Q: The target is a YbaB/EbfC family DNA-binding protein from Deinococcus, possibly a single domain of it.

Target sequence: MDFQAQVRAAGFPEDVQVTVRPDGGDQVFRAVGHGTGAELRLTAEAVRMYGEGPATAAALTQLRKAVEAGLPPLGADGVAAHLTFLGD

Starting minibinder: SNSSLEFVKTVRFKDYDLEIYRVFGFEIIAGVAFVFDSKDRSKRIADLMLQKDDDGNLIPKLFPNKDDEGEPLSEEDKEELLNIFVDEMLQ

Predicted starting complex, target first:
């Protein structure tokens, strides 16, 4: 399943852009919309614990819930607030 | 974190082993399962998840392994693996 299909399945609003980047052995998901945004780190340990598919789906769901609760403003350099996946 | 996994059982279905876990303390995942080739447990065929939706309903999902070296799961086999997983989780 391609990443943007997983993003749509998690129920993100269409005006929120969601991307993923590797960071060491972890993955960082970034959601940005209307000058606001957040990042969420999915650790390699969570991937090992739940499996890559389930861990990704749960992380995107967690990030989507943060979006619905209100994204914080981006910093002056576009830096998003950082969240950590809570399945650790 | 307060989340933890508890091994439930392994179920044999055709040439697959379905290794089932209950998840405690996580609001998004109620359970996971891992599907292995029963003749070669190094071959991970798929992951299963029982996800809690926003209304508290339990939604079973299957994530095929992106390694396509073996024969893909048939749609019938996917359905039966999900049914076995759900039945074990609801006990």
């Amino acid at each position: 399943m391609d990443f943007q299909a997983q993003v749509r399945a998690a129920g993100f609003p269409e005006d929120v852009q969601v991307t993923v980047r590797p960071d060491g052995g972890d993955q960082v998901f970034r959601a940005v919309g209307h000058g606001t945004g957040a990042e969420l780190r999915l650790t390699a340990e969570a991937v090992r614990m739940y499996g890559e598919g389930p861990a990704t789906a749960a992380a995107l769901t967690q990030l989507r819930k943060a979006v619905e609760a209100g994204l914080p403003p981006l910093g002056a350099d576009g830096v998003a607030a950082h969240l950590t996946f809570l399945g650790d | 974190s307060n989340s933890s996994l508890e091994f439930v059982k392994t179920v044999r279905f055709k040439d697959y082993d379905l290794e089932i876990y209950r998840v405690f303390g996580f609001e998004i995942i109620a359970g996971v399962a891992f599907v292995f080739d029963s003749k070669d447990r190094s071959k991970r065929i798929a992951d299963l998840m029982l996800q809690k939706d926003d209304d508290g309903n339990l939604i079973p999902k299957l994530f095929p392994n992106k390694d396509d070296e073996g024969e893909p799961l048939s749609e019938e086999d996917k359905e039966e693996l999900l049914n076995i997983f759900v039945d074990e989780m609801l006990q």

A: All structures and binding outcomes here come from prediction, not measurement.

Q: What does the first step, S1Y+V32E in the binder, do?

A: Predicted binding is far weaker. Y1 gives up the contact that S1 makes with target D88. In the third strand, E32 keeps valine's contact with target Y50 but loses P54, and binder L5 and F34 lose Y50. A charge probably suits this ring-lined surface poorly, though the mutations' effects can't be separated. The starting design remains the parent, the best so far, on which the next step builds.

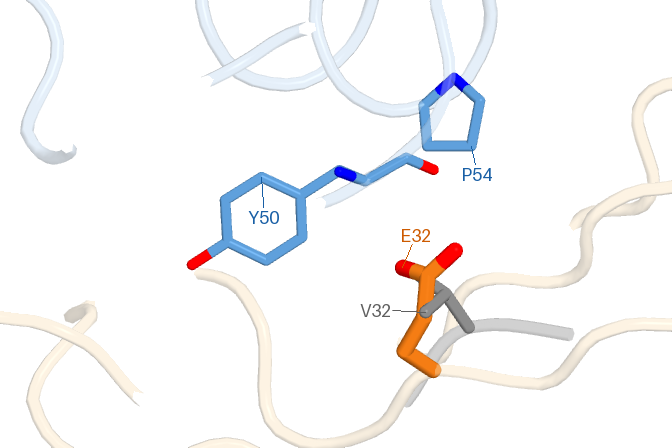
V32E near target Y50 and P54, with the old side chain gray, the new one orange and target residues blue. Here and below, any dashes link polar atoms that lie close in one sampled model; the text counts only contacts that most of the models share.

Q: What about M49F+F63E?

A: This variant ranks far worse, and its placement on the target is uncertain. In the parent, the binder's M49 touches target P54 from the fourth strand, while F63, in the fifth, lies against target G53, P54 and A57. That helical patch offers no side chain to balance a glutamate's charge, but either mutation could be responsible.

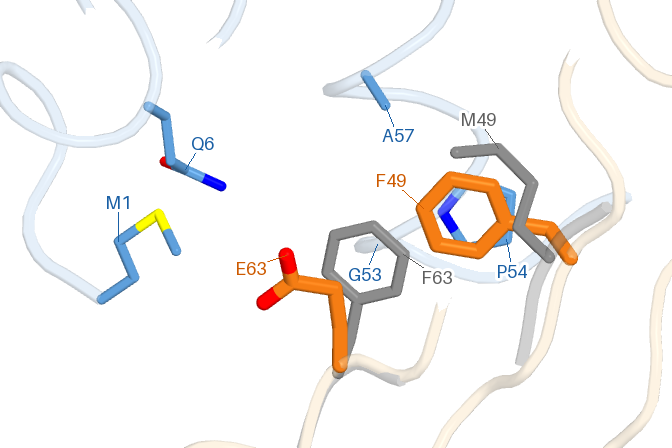
F63E and M49F with target M1, Q6, G53, P54 and A57.

Q: How does F26L+F63M fare?

A: It is expected to be a weaker binder. Binder F26 reaches from a loop to target Y50, A58, F85 and G87; leucine trades A58 and G87 for L86. M63 loses target A57, and binder I29 and V32 lose Y50. Binder D47 gains a hydrogen bond to the backbone of target G53, but the result suggests that at least one of the rings offers more than greasiness.

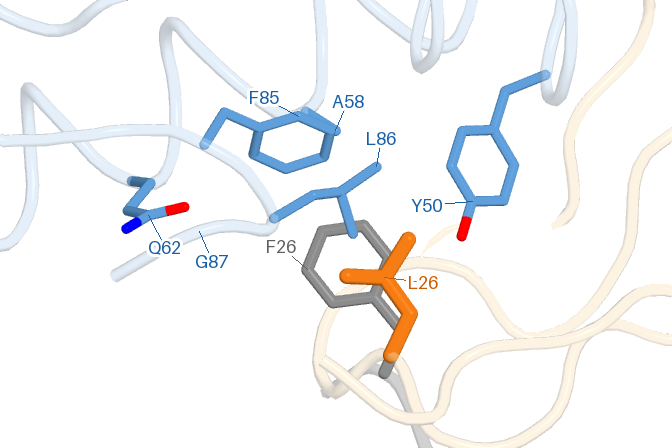
F26L among target Y50, A58, Q62, F85, L86 and G87.

Q: And the binder's M49F alone?

A: It is computed to be unfavorable. The ring keeps methionine's contact with target P54 and adds A57, so the contacts don't explain the decline. Perhaps a flexible chain fits here more comfortably.

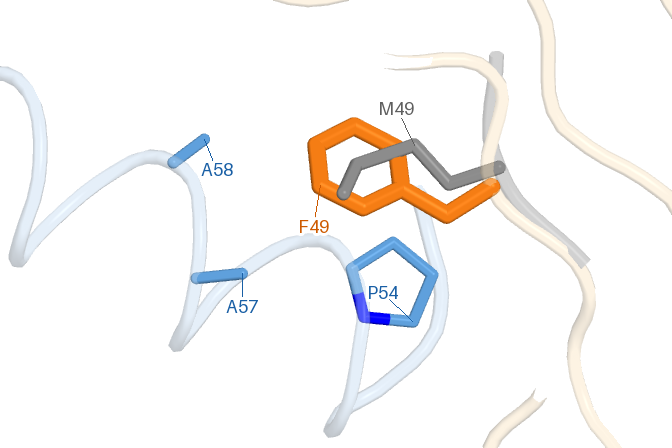
Binder M49F beside target P54, A57 and A58.

Q: What comes of S1G+I29F?

A: Predicted binding is about the same, so the parent stays. G1 loses target D88. In the loop at 29, phenylalanine keeps isoleucine's contacts with target Y50 and A58 and adds P54. Binder M49 gains target A57 and A58, while binder S3 and V32 lose Y50 and F26 loses A58. Gains and losses may roughly cancel.

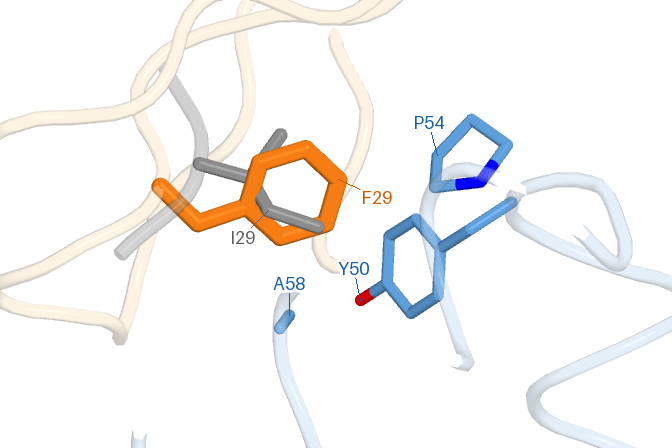
I29F with target Y50, P54 and A58.

Q: What if that position takes serine, I29S?

A: The design ranks far worse. Serine makes no lasting contact where isoleucine touches target Y50 and A58, and nearby binder V32 loses both Y50 and P54. With phenylalanine apparently tolerated, position 29 seems to need hydrophobic bulk, which may also support its neighbors.

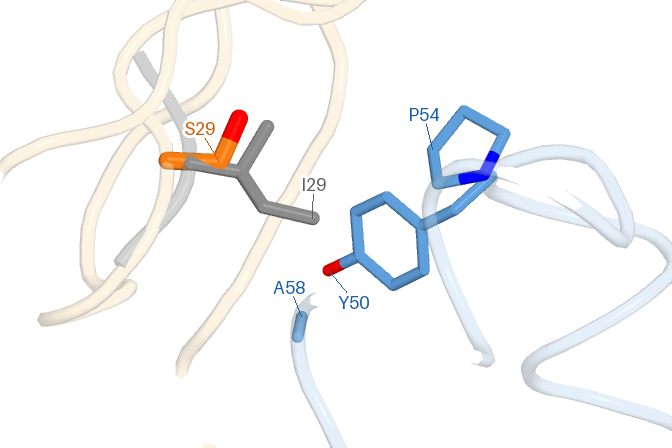
I29S with target Y50, P54 and A58.

Q: How about L5W+F63K?

A: A far weaker binder is expected, with no reliable bound arrangement. The parent's L5, in the first strand, touches the target's M49 and Y50. Tryptophan might crowd that spot, and lysine brings a charge to the nonpolar patch under binder F63. Either could account for the result.

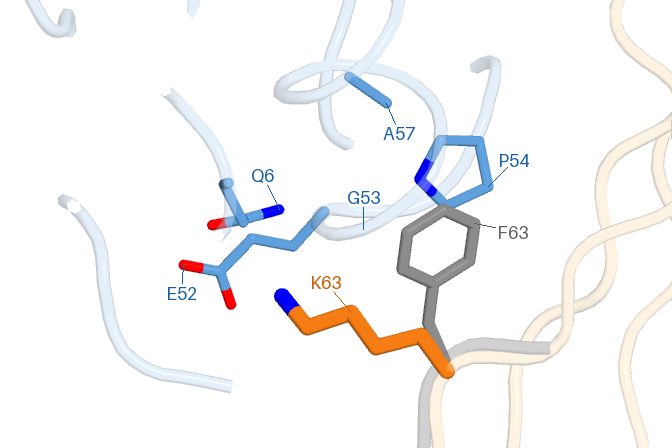
F63K, laid onto the parent's pose, with target Q6, E52, G53, P54 and A57.

Q: What happens with V23M+E27M?

A: The pair is computed to be highly unfavorable and leaves the docking uncertain. In the parent, second-strand V23 meets target Y50, and loop residue E27 only grazes target K65. A longer side chain at 23 might disturb the fit around Y50, while M27 removes a potentially helpful charge. Neither is tested alone.

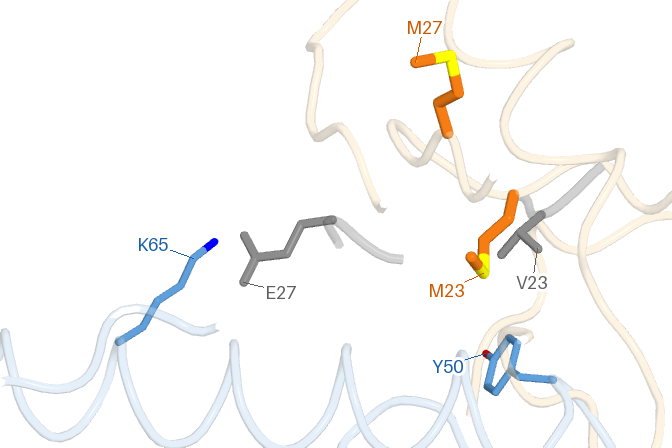
V23M and E27M, laid onto the parent's pose, with target Y50 and K65.

Q: What does S3K do?

A: It ranks about level with the parent and is not kept. Serine, in the binder's N-terminal loop, hydrogen-bonds to target Y50 and the backbone of G87. Lysine instead rests against target L86, which suggests that those hydrogen bonds are replaceable.

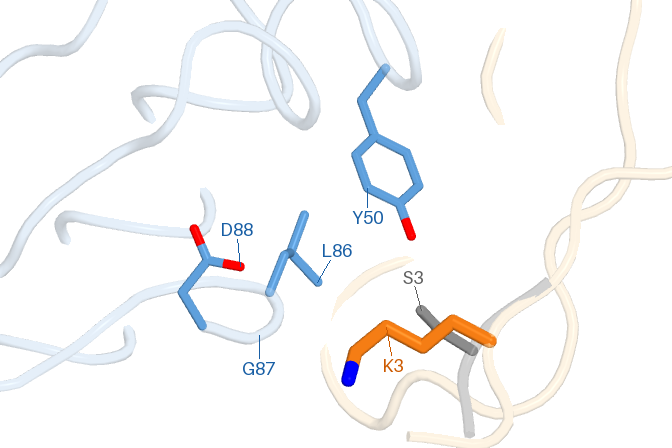
S3K near target Y50, L86, G87 and D88.

Q: And F63H?

A: Predicted binding is weaker. Histidine still covers target G53 and P54 but misses A57. Binder M49 picks up that alanine, while binder V32 loses P54. A smaller, more polar ring is probably a poorer cover for the exposed glycine and its nonpolar neighbors.

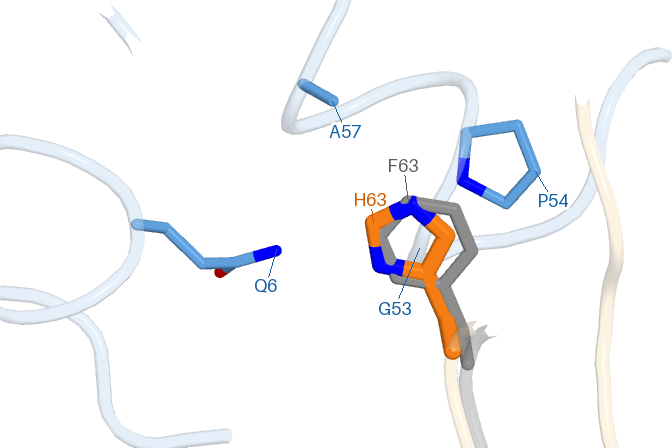
F63H with target Q6, G53, P54 and A57.

Q: What is the outcome of F34R+D68F?

A: This design is expected to be a stronger binder and becomes the parent. In the third strand, F34 touches target Y50, whereas R34 hydrogen-bonds to the backbone of the target's M49. Loop position 68 of the binder has no consistent target contact before or after. The gain comes despite binder S1 losing target D88, F26 losing Y50 and V32 losing P54. Arginine's long reach and hydrogen bond offer a plausible reason, but an indirect effect of F68 can't be excluded.

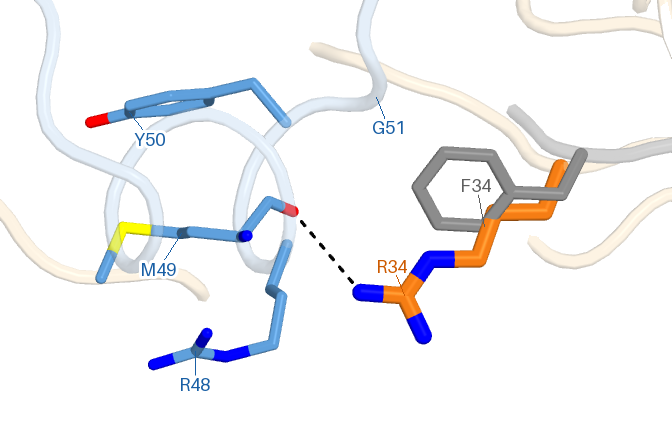
F34R beside target R48, M49, Y50 and G51.

Q: How does F63E do by itself on this parent?

A: It ranks far worse, and the complex can no longer be modelled with confidence. Replacing the ring over target G53, P54 and A57 is enough for that, probably because a carboxylate sheds water there with little compensation. This mutation could therefore explain much of the M49F+F63E result.

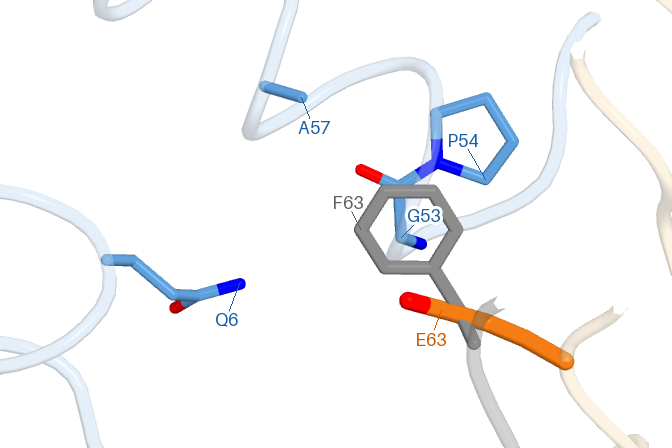
F63E with target Q6, G53, P54 and A57.

Q: What about F26W?

A: The mutation is computed to be unfavorable. In this parent, F26 touches target A58, F85 and L86. Tryptophan exchanges L86 for Y50, while binder I29 loses Y50. The larger ring may reach the tyrosine at its neighbor's expense.

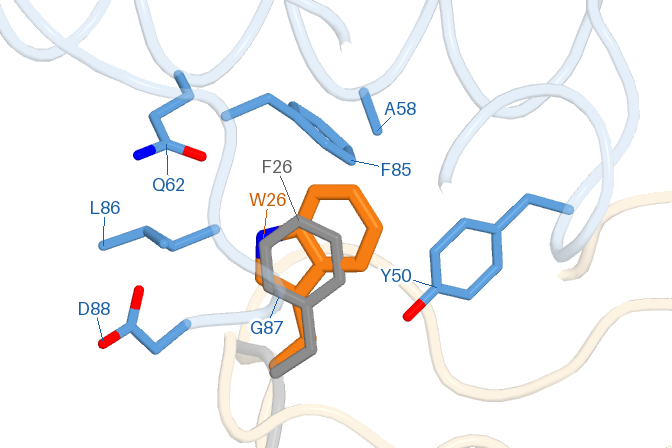
F26W among target Y50, A58, Q62, F85, L86, G87 and D88.

Q: What does D47L bring?

A: Predicted binding is far weaker, with no dependable position on the target. Binder D47, in the fourth strand, touches target P54, which might seem to invite a leucine. That contact doesn't explain the result; aspartate's small size or polarity may matter near the target's backbone or within the binder.

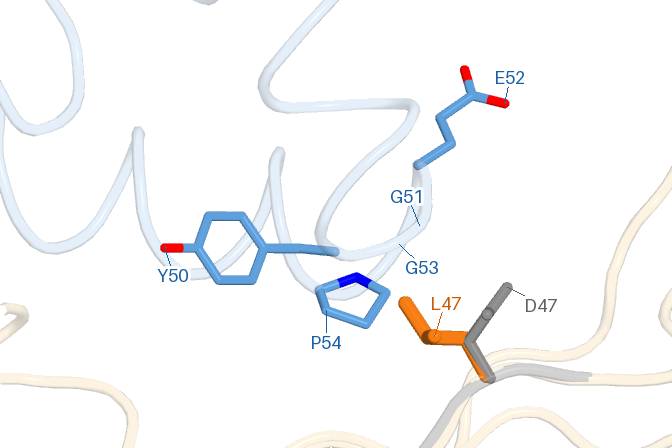
D47L, laid onto the parent's pose, with target Y50, G51, E52, G53 and P54.

Q: And S3P?

A: It ranks better and is carried forward alongside F34R+D68F. Proline gives up serine's hydrogen bond to target Y50 and settles against target G87 and D88. Binder F26 also regains Y50 and G87. Since lysine brings no gain at this position, the benefit may come from proline stiffening the binder's N-terminal loop against the target's tail.

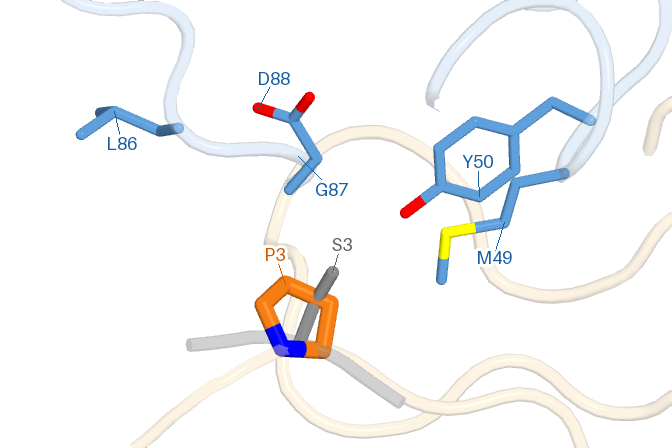
S3P near target M49, Y50, L86, G87 and D88.

Q: How does D54I+F63A turn out?

A: It is expected to be a far weaker binder, and how it would dock is unclear. The parent's loop residue D54 forms a salt bridge with target R64, though it also sits near the like charge of target E68. Isoleucine removes both interactions, while alanine removes the ring covering target G53, P54 and A57. The other results at 63 make that loss a likely contributor, leaving the salt bridge's value unknown.

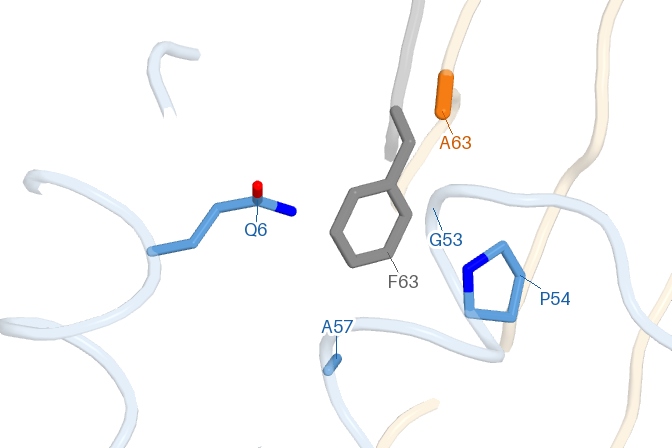
F63A with target Q6, G53, P54 and A57.

Q: What does F26W do with P3 present?

A: Now it ranks far worse. This parent's F26 touches target Y50, A58, F85, L86 and G87. Tryptophan loses F85 and G87, and binder I29 again loses Y50. The site seems sized for phenylalanine, and the fuller fit in this parent may leave more to lose.

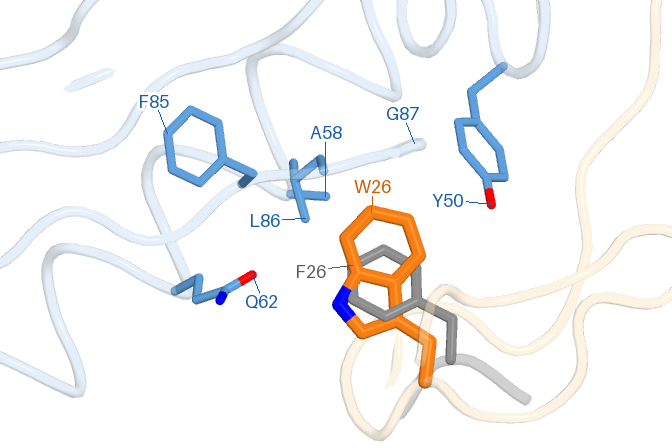
F26W among target Y50, A58, Q62, F85, L86 and G87.

Q: Which design is best overall?

A: The one carrying S3P+F34R+D68F. Its predicted binding is far stronger than the starting design's, and its interface is modelled with confidence.

Final sequence: SNPSLEFVKTVRFKDYDLEIYRVFGFEIIAGVARVFDSKDRSKRIADLMLQKDDDGNLIPKLFPNKDFEGEPLSEEDKEELLNIFVDEMLQ

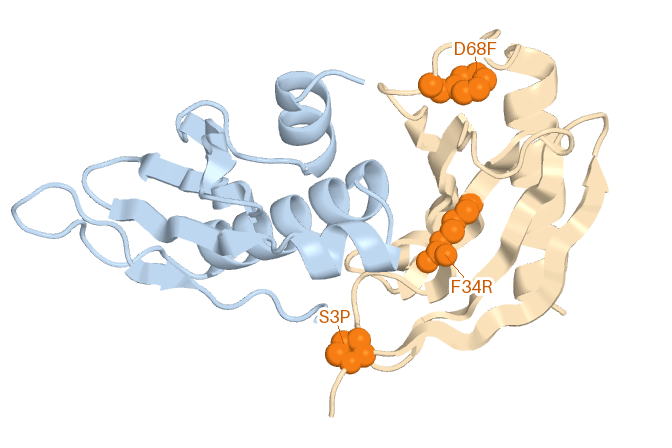
The final complex, with the target pale blue, the binder pale orange and side chains that differ from the start as orange spheres.

Q: What does this target want from a binder?

A: The predictions favor hydrophobic cover for target Y50 and the helix face running from G53 to A58. Binder L5, V23, F26, I29 and V32 gather around Y50, and position 29 needs nonpolar bulk. Phenylalanine is favored at binder 63, over target G53, P54 and A57, and at 26, where it also reaches the target's tail. Proline suits binder position 3, while methionine at 49 and aspartate at 47 are worth keeping beside target P54.

Polar contacts complete the modelled interface: binder R34 with the backbone of target M49, Q51 with target T61, D54 with target R64 and K66 with target E52. None has its individual value established, and R34 is favored only as tested, together with F68.

The predictions argue against charged or more polar residues at binder 63, serine at 29, tryptophan at 26, phenylalanine at 49 and leucine at 47. Even on this largely nonpolar site, fit appears to matter more than added bulk or greasiness.